# A minibinder interface on antibiotic biosynthesis monooxygenase

The target is an antibiotic biosynthesis monooxygenase from a Rhodospirillaceae bacterium.

Target sequence: MAIAVTLELKTQPGKGGELVGALKGMLGDTRARQGAQKIEMVVNQDDSDHIVVYEIWDTKEDHQAYMGWRQERGDLDALGGLVAEPPKVTYYDIADPG

Starting binder: EMTAEEALKQIKKNHKEFYEKYAKKIKDIVKEAVENAKSYEEAKKIVRKRLPPDPNNPYFFTILFLAVKLLEAHKKELEEKEQ

In silico complex, binder last:
């Protein structure tokens, strides 16, 4: 059964656009990963420094393998530089697939 | 722009258990990487190898956040070594 994942990022003031640009450059590869089903990035309408990437994956393990792959490549360093606090990953059961 | 000192204060305040377990280790690893690296990119590689990826670790992103902020405090110094 597929799962949902959110990656919540809060950037330093005025860095939201830069974070969105960096993530756009990454998400093509994310969508190609084993188990990735749907990847959407959304920006809080009231706070452009608050971004959420909403994701559907086959399994939690597929997402964790993807995160490990990103870290080994050094791709996540740019995100660490732009955020004002640690990014937050949350895993969800899908209660209503629509 | 957030400094390394501000990041450490935030981590100490909001992630106390992590701070107590990891902050000194991460600071030491970054310090050694900066001393031994000839470039900012090399320092990042050294830190990444010594703080290996573990996406199952509940502190995965907190480690990343702090390590990057500490490295950035030395970026200008390291870029001067490259010249």
């Amino acid at each position: 059964m597929a799962i949902a994942v959110t990656l919540e990022l809060k950037t330093q003031p005025g860095k939201g656009g830069e974070l969105v640009g960096a993530l756009k450059g990454m998400l093509g590869d994310t969508r190609a990963r084993q188990g990735a089903q749907k990847i959407e990035m959304v920006v809080n309408q009231d706070d452009s420094d608050h971004i959420v990437v909403y994701e559907i994956w086959d399994t939690k393990e597929d997402h964790q393998a993807y995160m490990g792959w990103r870290q080994e490549r050094g791709d996540l360093d740019a995100l660490g530089g732009l955020v004002a606090e640690p990014p937050k990953v949350t895993y969800y059961d899908i209660a209503d697939p629509g | 722009e957030m400094t390394a000192e501000e990041a450490l204060k935030q981590i100490k305040k909001n992630h106390k258990e992590f701070y107590e377990k990891y902050a000194k280790k991460i600071k030491d690893i970054v310090k050694e990487a900066v001393e031994n690296a000839k470039s900012y990119e090399e320092a990042k590689k050294i830190v990444r190898k010594r703080l290996p990826p573990d996406p199952n670790n509940p502190y995965f992103f907190t480690i990343l956040f702090l390590a990057v902020k500490l490295l950035e405090a030395h970026k200008k110094e390291l870029e001067e070594k490259e010249q």

All structures and binding effects described here are computed, and none has been tested by experiment.

## Helix 4 and the binder's loops

The first design makes Phe65Tyr in the binder's helix 4, where the phenyl ring lies against the target's Val83, Ala84, Glu85 and Pro86. It is predicted to bind more weakly than the starting binder, which remains the template, the best design so far. Tyrosine keeps those contacts and hydrogen bonds to the Ala84 backbone, but binder Ile11 and Pro53 each lose a contact. The new bond may not repay the cost of desolvating a hydroxyl.

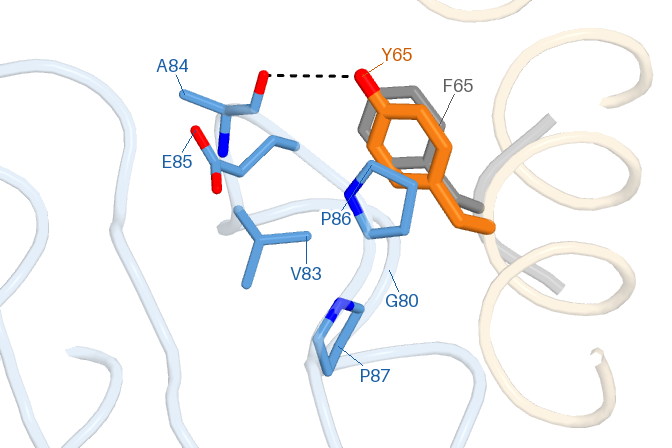
Phe65Tyr beside target residues Val83 to Pro87, with the old side chain gray, the new one orange and the target blue. Each close-up shows one of several predicted models, with close polar atoms joined by dashes; the description keeps to bonds found in a majority of the models.

Next come two loop changes, Met2Leu and Asp54Tyr. Met2 touches the target's Ala84 and makes a backbone hydrogen bond to its Gln12, while Asp54 has no lasting contact. Binding is predicted to be tighter, and this design becomes the template. Leu2 adds packing against Gln12, and Tyr54 lies on the target's Gln64 and Met67 and hydrogen bonds to its Tyr91. Both could contribute, and this design cannot separate them.

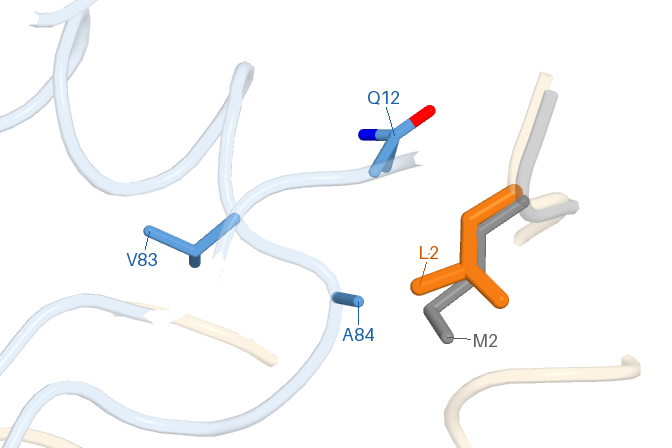
Met2Leu near the target's Gln12, Val83 and Ala84.

Tyr54His replaces the ring that now reaches the target's Gln64, Met67 and Tyr91. The change is predicted to be deleterious. Histidine holds none of these contacts, probably because it is shorter and more polar.

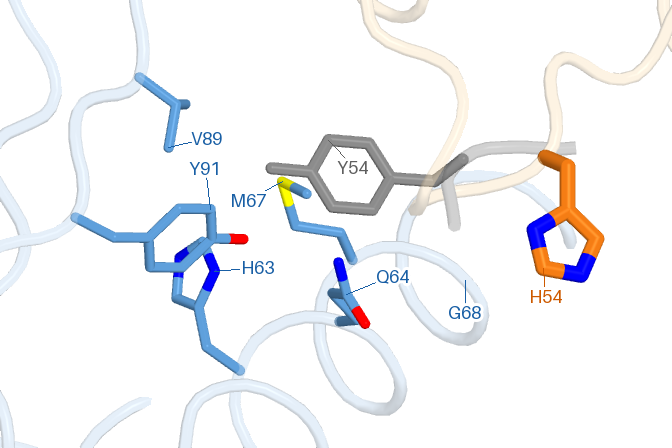
Tyr54His with the target's Gln64, Met67 and Tyr91.

## Helix 3 and the face of helix 4

Lys44Ala and Arg48Ile both fall in helix 3. Lys44 only grazes the target's Asp77, whereas Arg48 forms a salt bridge with it, hydrogen bonds to the backbone of Gln71 and Glu72, and touches Gly74. The pair is predicted to be roughly neutral and is not kept. Ile48 rests against the target's Gln71, Gly74, Leu76 and Asp77, and binder Lys45 and Lys49 gain contacts nearby. The added packing may offset the missing salt bridge.

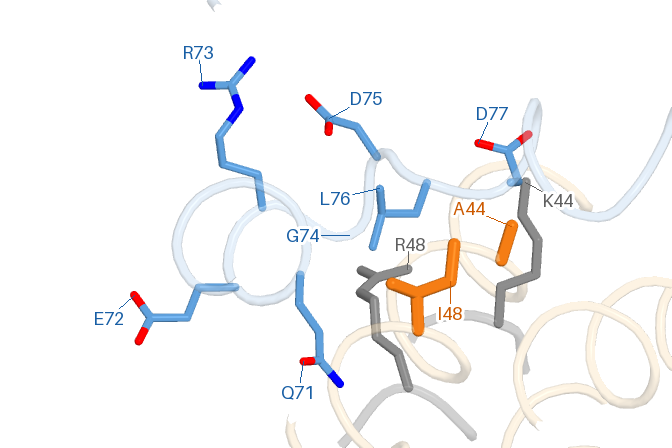
Arg48Ile and Lys44Ala beside the target's Gln71 to Asp77.

Another design combines Arg48Lys, at that same salt bridge, with Phe61Tyr in helix 4, where Phe61 sits against the target's Met67, Pro87 and Val89. It is predicted to bind far worse. The model finds no reliable placement for the binder, so there are no contacts to interpret. A hydroxyl may be unwelcome in this nonpolar patch, but either change could be responsible.

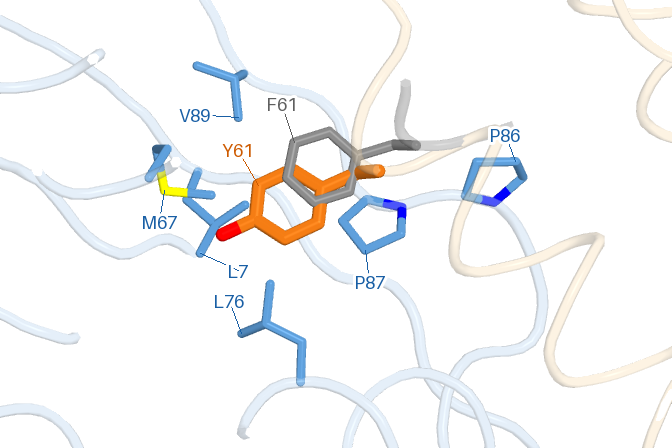
Phe61Tyr among the target's Leu7, Met67, Pro87 and Val89.

## Around the target's Pro86 and Tyr91

His15Met alters a binder loop residue that leans on the target's Pro86. Predicted binding is much weaker. Methionine makes no stable contact, and binder Leu2 loses its hold on the target's Gln12 and Ala84. Histidine may therefore help position the binder's N-terminal region.

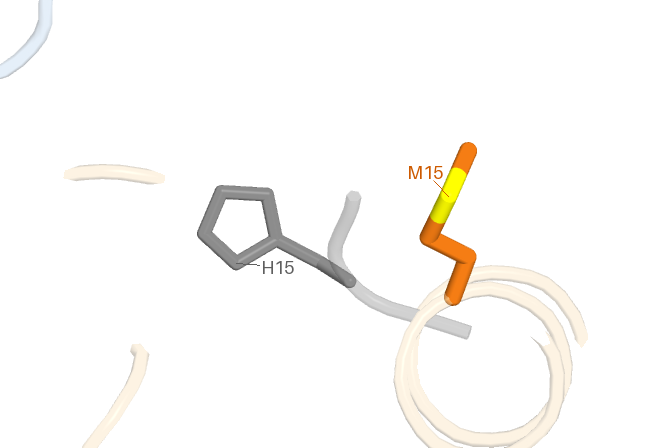
His15Met, with the old binder superimposed on the new pose and no target residue near enough to draw.

Gln10Met and Tyr54Trp are made together. Gln10, in helix 1, hydrogen bonds to the backbone of the target's Ala84 and touches Glu85, while Tyr54 lies on Gln64 and Met67 and bonds to Tyr91. This design is predicted to bind worse. Met10 keeps only the Glu85 contact. Trp54 reaches further, to Val89, and makes a backbone hydrogen bond to Gln71, but merely touches Tyr91. Losing the original hydrogen bonds may outweigh the broader packing, though neither change is tested alone.

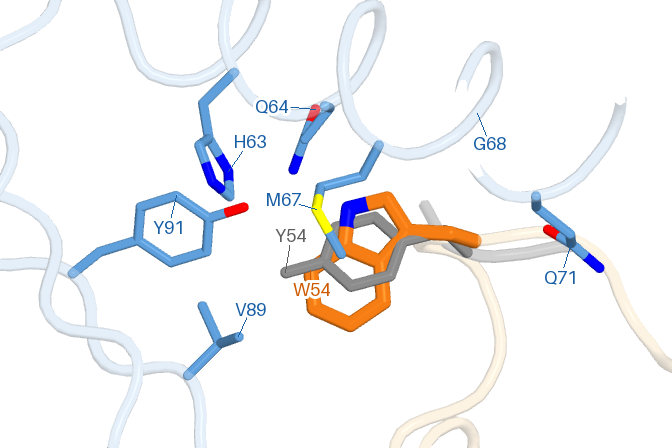
Tyr54Trp with the target's Gln64, Met67, Gln71, Val89 and Tyr91.

Thr62Gly removes a helix 4 side chain that meets the target's Pro86. The change is predicted to be strongly deleterious. Glycine scarcely reaches the proline, and binder Arg48 loses its contacts with the target's Gln71. Glycine also favors helices poorly, so it may loosen the whole binding face.

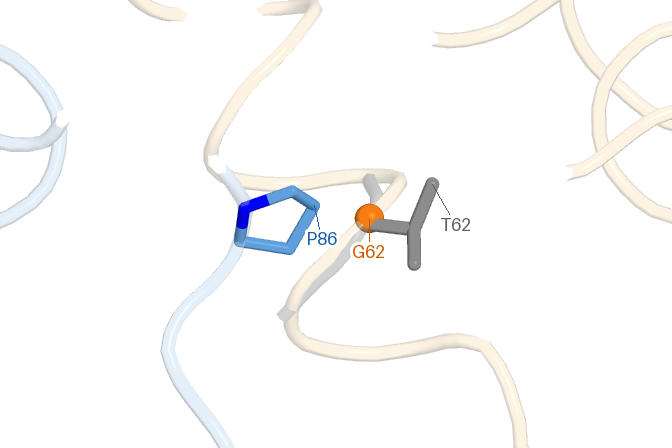
Thr62Gly next to the target's Pro86.

Tyr54Leu puts an aliphatic side chain in place of the ring contacting the target's Gln64, Met67 and Tyr91. Weaker binding is predicted. Leucine loses all of these partners and only brushes Gln71, which suggests that hydrophobicity alone is insufficient here.

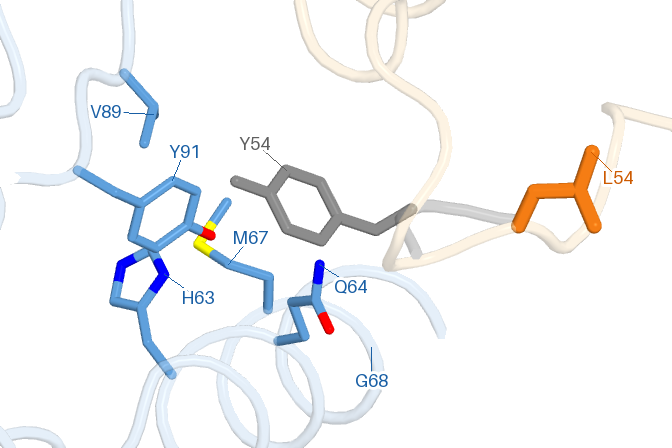
Tyr54Leu near the target's Gln64, Met67 and Tyr91.

## The N-terminal region and helix 4

Glu1Leu replaces the binder's salt bridge partner for the target's Lys15, and the accompanying Phe61Met replaces the ring against Met67, Pro87 and Val89. The design is predicted to bind much more weakly. Leu1 hardly touches the target, and Met61 keeps Pro87 and Val89 but loses Met67. The missing charge pair and the reduced packing are both plausible causes.

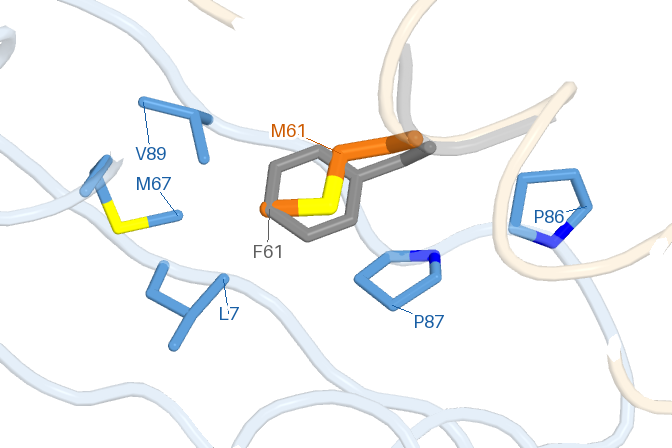
Phe61Met with the target's Leu7, Met67, Pro87 and Val89.

Ile11Leu changes a helix 1 residue with no persistent target contact in the template. It is predicted to be beneficial and is carried forward. Leu11 reaches the target's Pro86, although binder His15 loses that contact. Branching one carbon further from the backbone probably fits the proline better, and it also suits a helix.

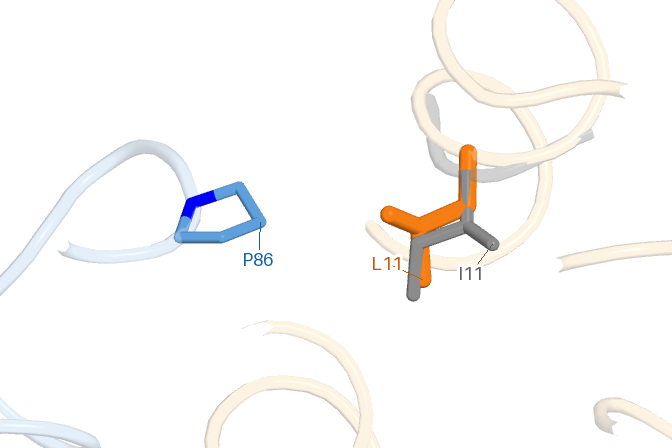
Ile11Leu beside the target's Pro86.

Phe65Tyr returns on this new template, where Phe65 still covers the target's Val83 to Pro86. The design is predicted to bind worse. The hydroxyl again bonds to the Ala84 backbone, while binder Leu2 loses its hydrogen bond to the target's Gln12. Accommodating tyrosine seems to disturb contacts elsewhere.

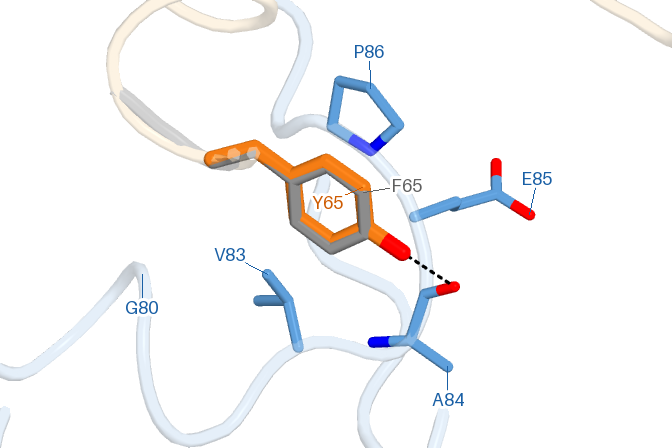
Phe65Tyr with the target's Gly80 and Val83 to Pro86.

Val68Arg lengthens a helix 4 residue that rests on the target's Asp77 and Gly80. The prediction is for weaker binding. Arginine touches Gly80 and Gly81 and hydrogen bonds to the backbone of Asp77, but forms no salt bridge. A compact nonpolar group probably fits this spot at less cost than a long charged one.

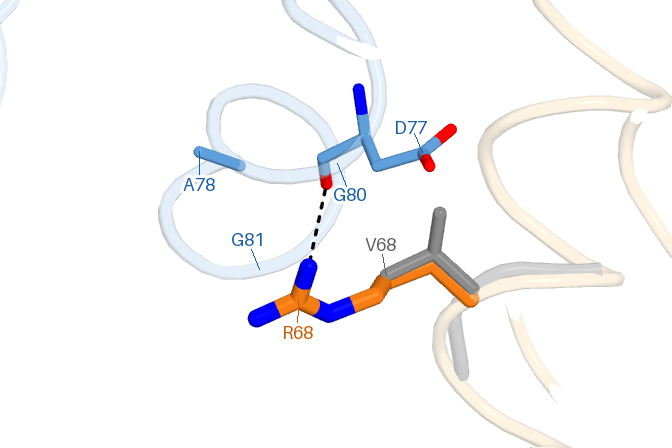
Val68Arg near the target's Asp77, Gly80 and Gly81.

Leu64Met is paired with Phe65Tyr, changing the binder residues that contact the target's Leu76 and its Val83 to Pro86 stretch, respectively. Together they are predicted to be highly deleterious. Met64 still meets Leu76, but Tyr65 loses Ala84, and binder Leu2 and Gln10 lose contacts too. The larger drop than with tyrosine alone suggests that the flexible methionine adds to the penalty.

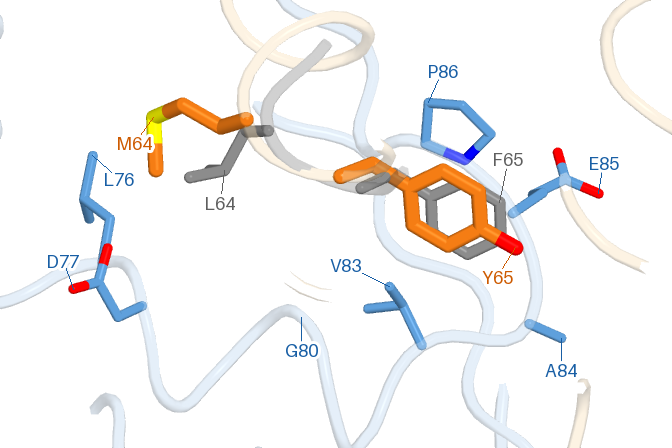
Leu64Met and Phe65Tyr with the target's Leu76 and Val83 to Pro86.

## The loop facing the target's Gln64

Pro55Thr changes a binder loop residue that lies against the target's Gln64. This design is predicted to bind more tightly and becomes the template. Threonine itself makes only a glancing contact, but binder Tyr54 gains the target's His63, Phe61 gains Leu7, and His15 regains Pro86. Removing proline's backbone constraint may let the binder settle more closely.

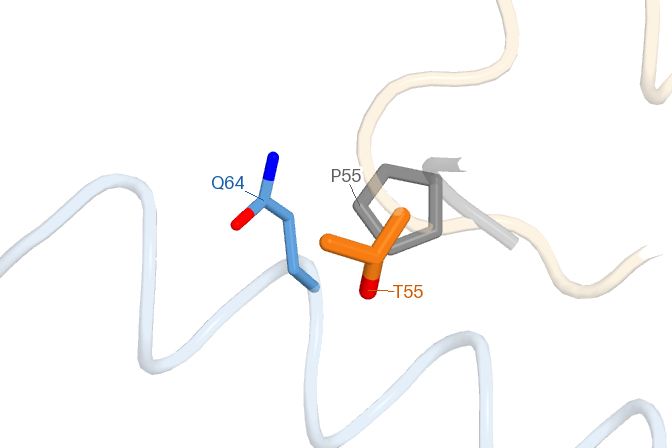
Pro55Thr beside the target's Gln64.

Asn56Met alters the next binder residue, which only skims the target's Gln64. Binding is predicted to be far weaker. Methionine finds no steady partner, and Tyr54 loses the target's His63. These small shifts do not explain so large an effect, though asparagine may help shape the loop.

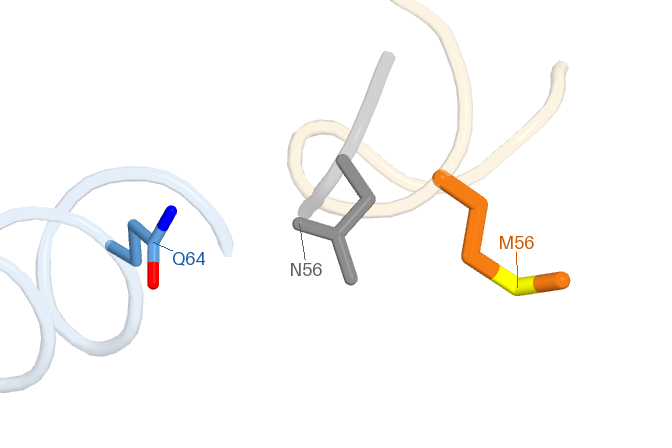
Asn56Met near the target's Gln64.

Tyr54Asp restores the starting residue in place of a ring contacting the target's His63, Gln64, Met67 and Tyr91. It is predicted to bind worse. Aspartate holds none of these, and new contacts from binder Thr55 to Gln64 and Met67 apparently fail to compensate. This single change supports a role for Tyr54 in the earlier paired gain.

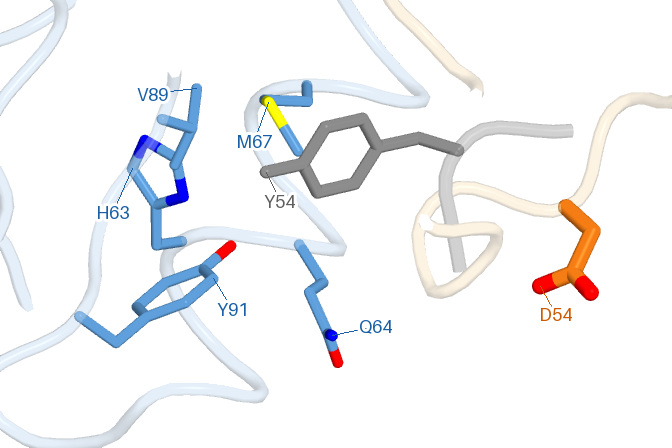
Tyr54Asp with the target's His63, Gln64, Met67 and Tyr91.

## The interface as a whole

The best design carries Met2Leu, Ile11Leu, Asp54Tyr and Pro55Thr. It has a confidently modeled interface and is predicted to bind far better than the starting binder.

Final binder: ELTAEEALKQLKKNHKEFYEKYAKKIKDIVKEAVENAKSYEEAKKIVRKRLPPYTNNPYFFTILFLAVKLLEAHKKELEEKEQ

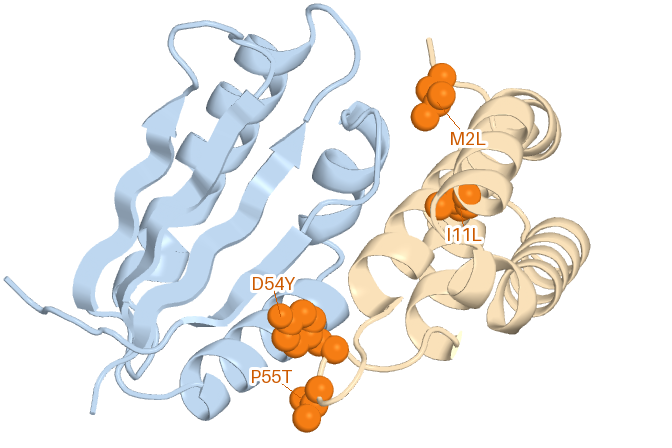
The final complex, with the target pale blue, the binder pale orange and the changed side chains as orange spheres.

The predictions favor a largely nonpolar face on helix 4. Phe61 covers the target's Leu7, Met67, Pro87 and Val89, and Phe65 covers Val83 to Pro86. Phe60 and Leu64 meet the target's Leu76, and a compact Val68 lies over its Gly80. The target's Pro86 is also surrounded by binder Leu11, His15 and Thr62, where the models prefer these residues to the alternatives tried.

At binder position 54, the predictions favor tyrosine, whose ring packs while its hydroxyl can reach the target's Tyr91, followed in the loop by Thr55 and Asn56. Leu2 and Gln10 supply hydrogen bonds to the target's Gln12 and Ala84, though their individual value is untested. Position 48 appears to accept either a salt bridge to the target's Asp77 or nonpolar packing, the latter tried only with Lys44Ala.

The models disfavor tyrosine at binder position 65, glycine at 62, arginine at 68, methionine at 15 or 56, and histidine, leucine or aspartate at 54. Replacing Phe61 also looks risky, although it is only tried alongside other changes.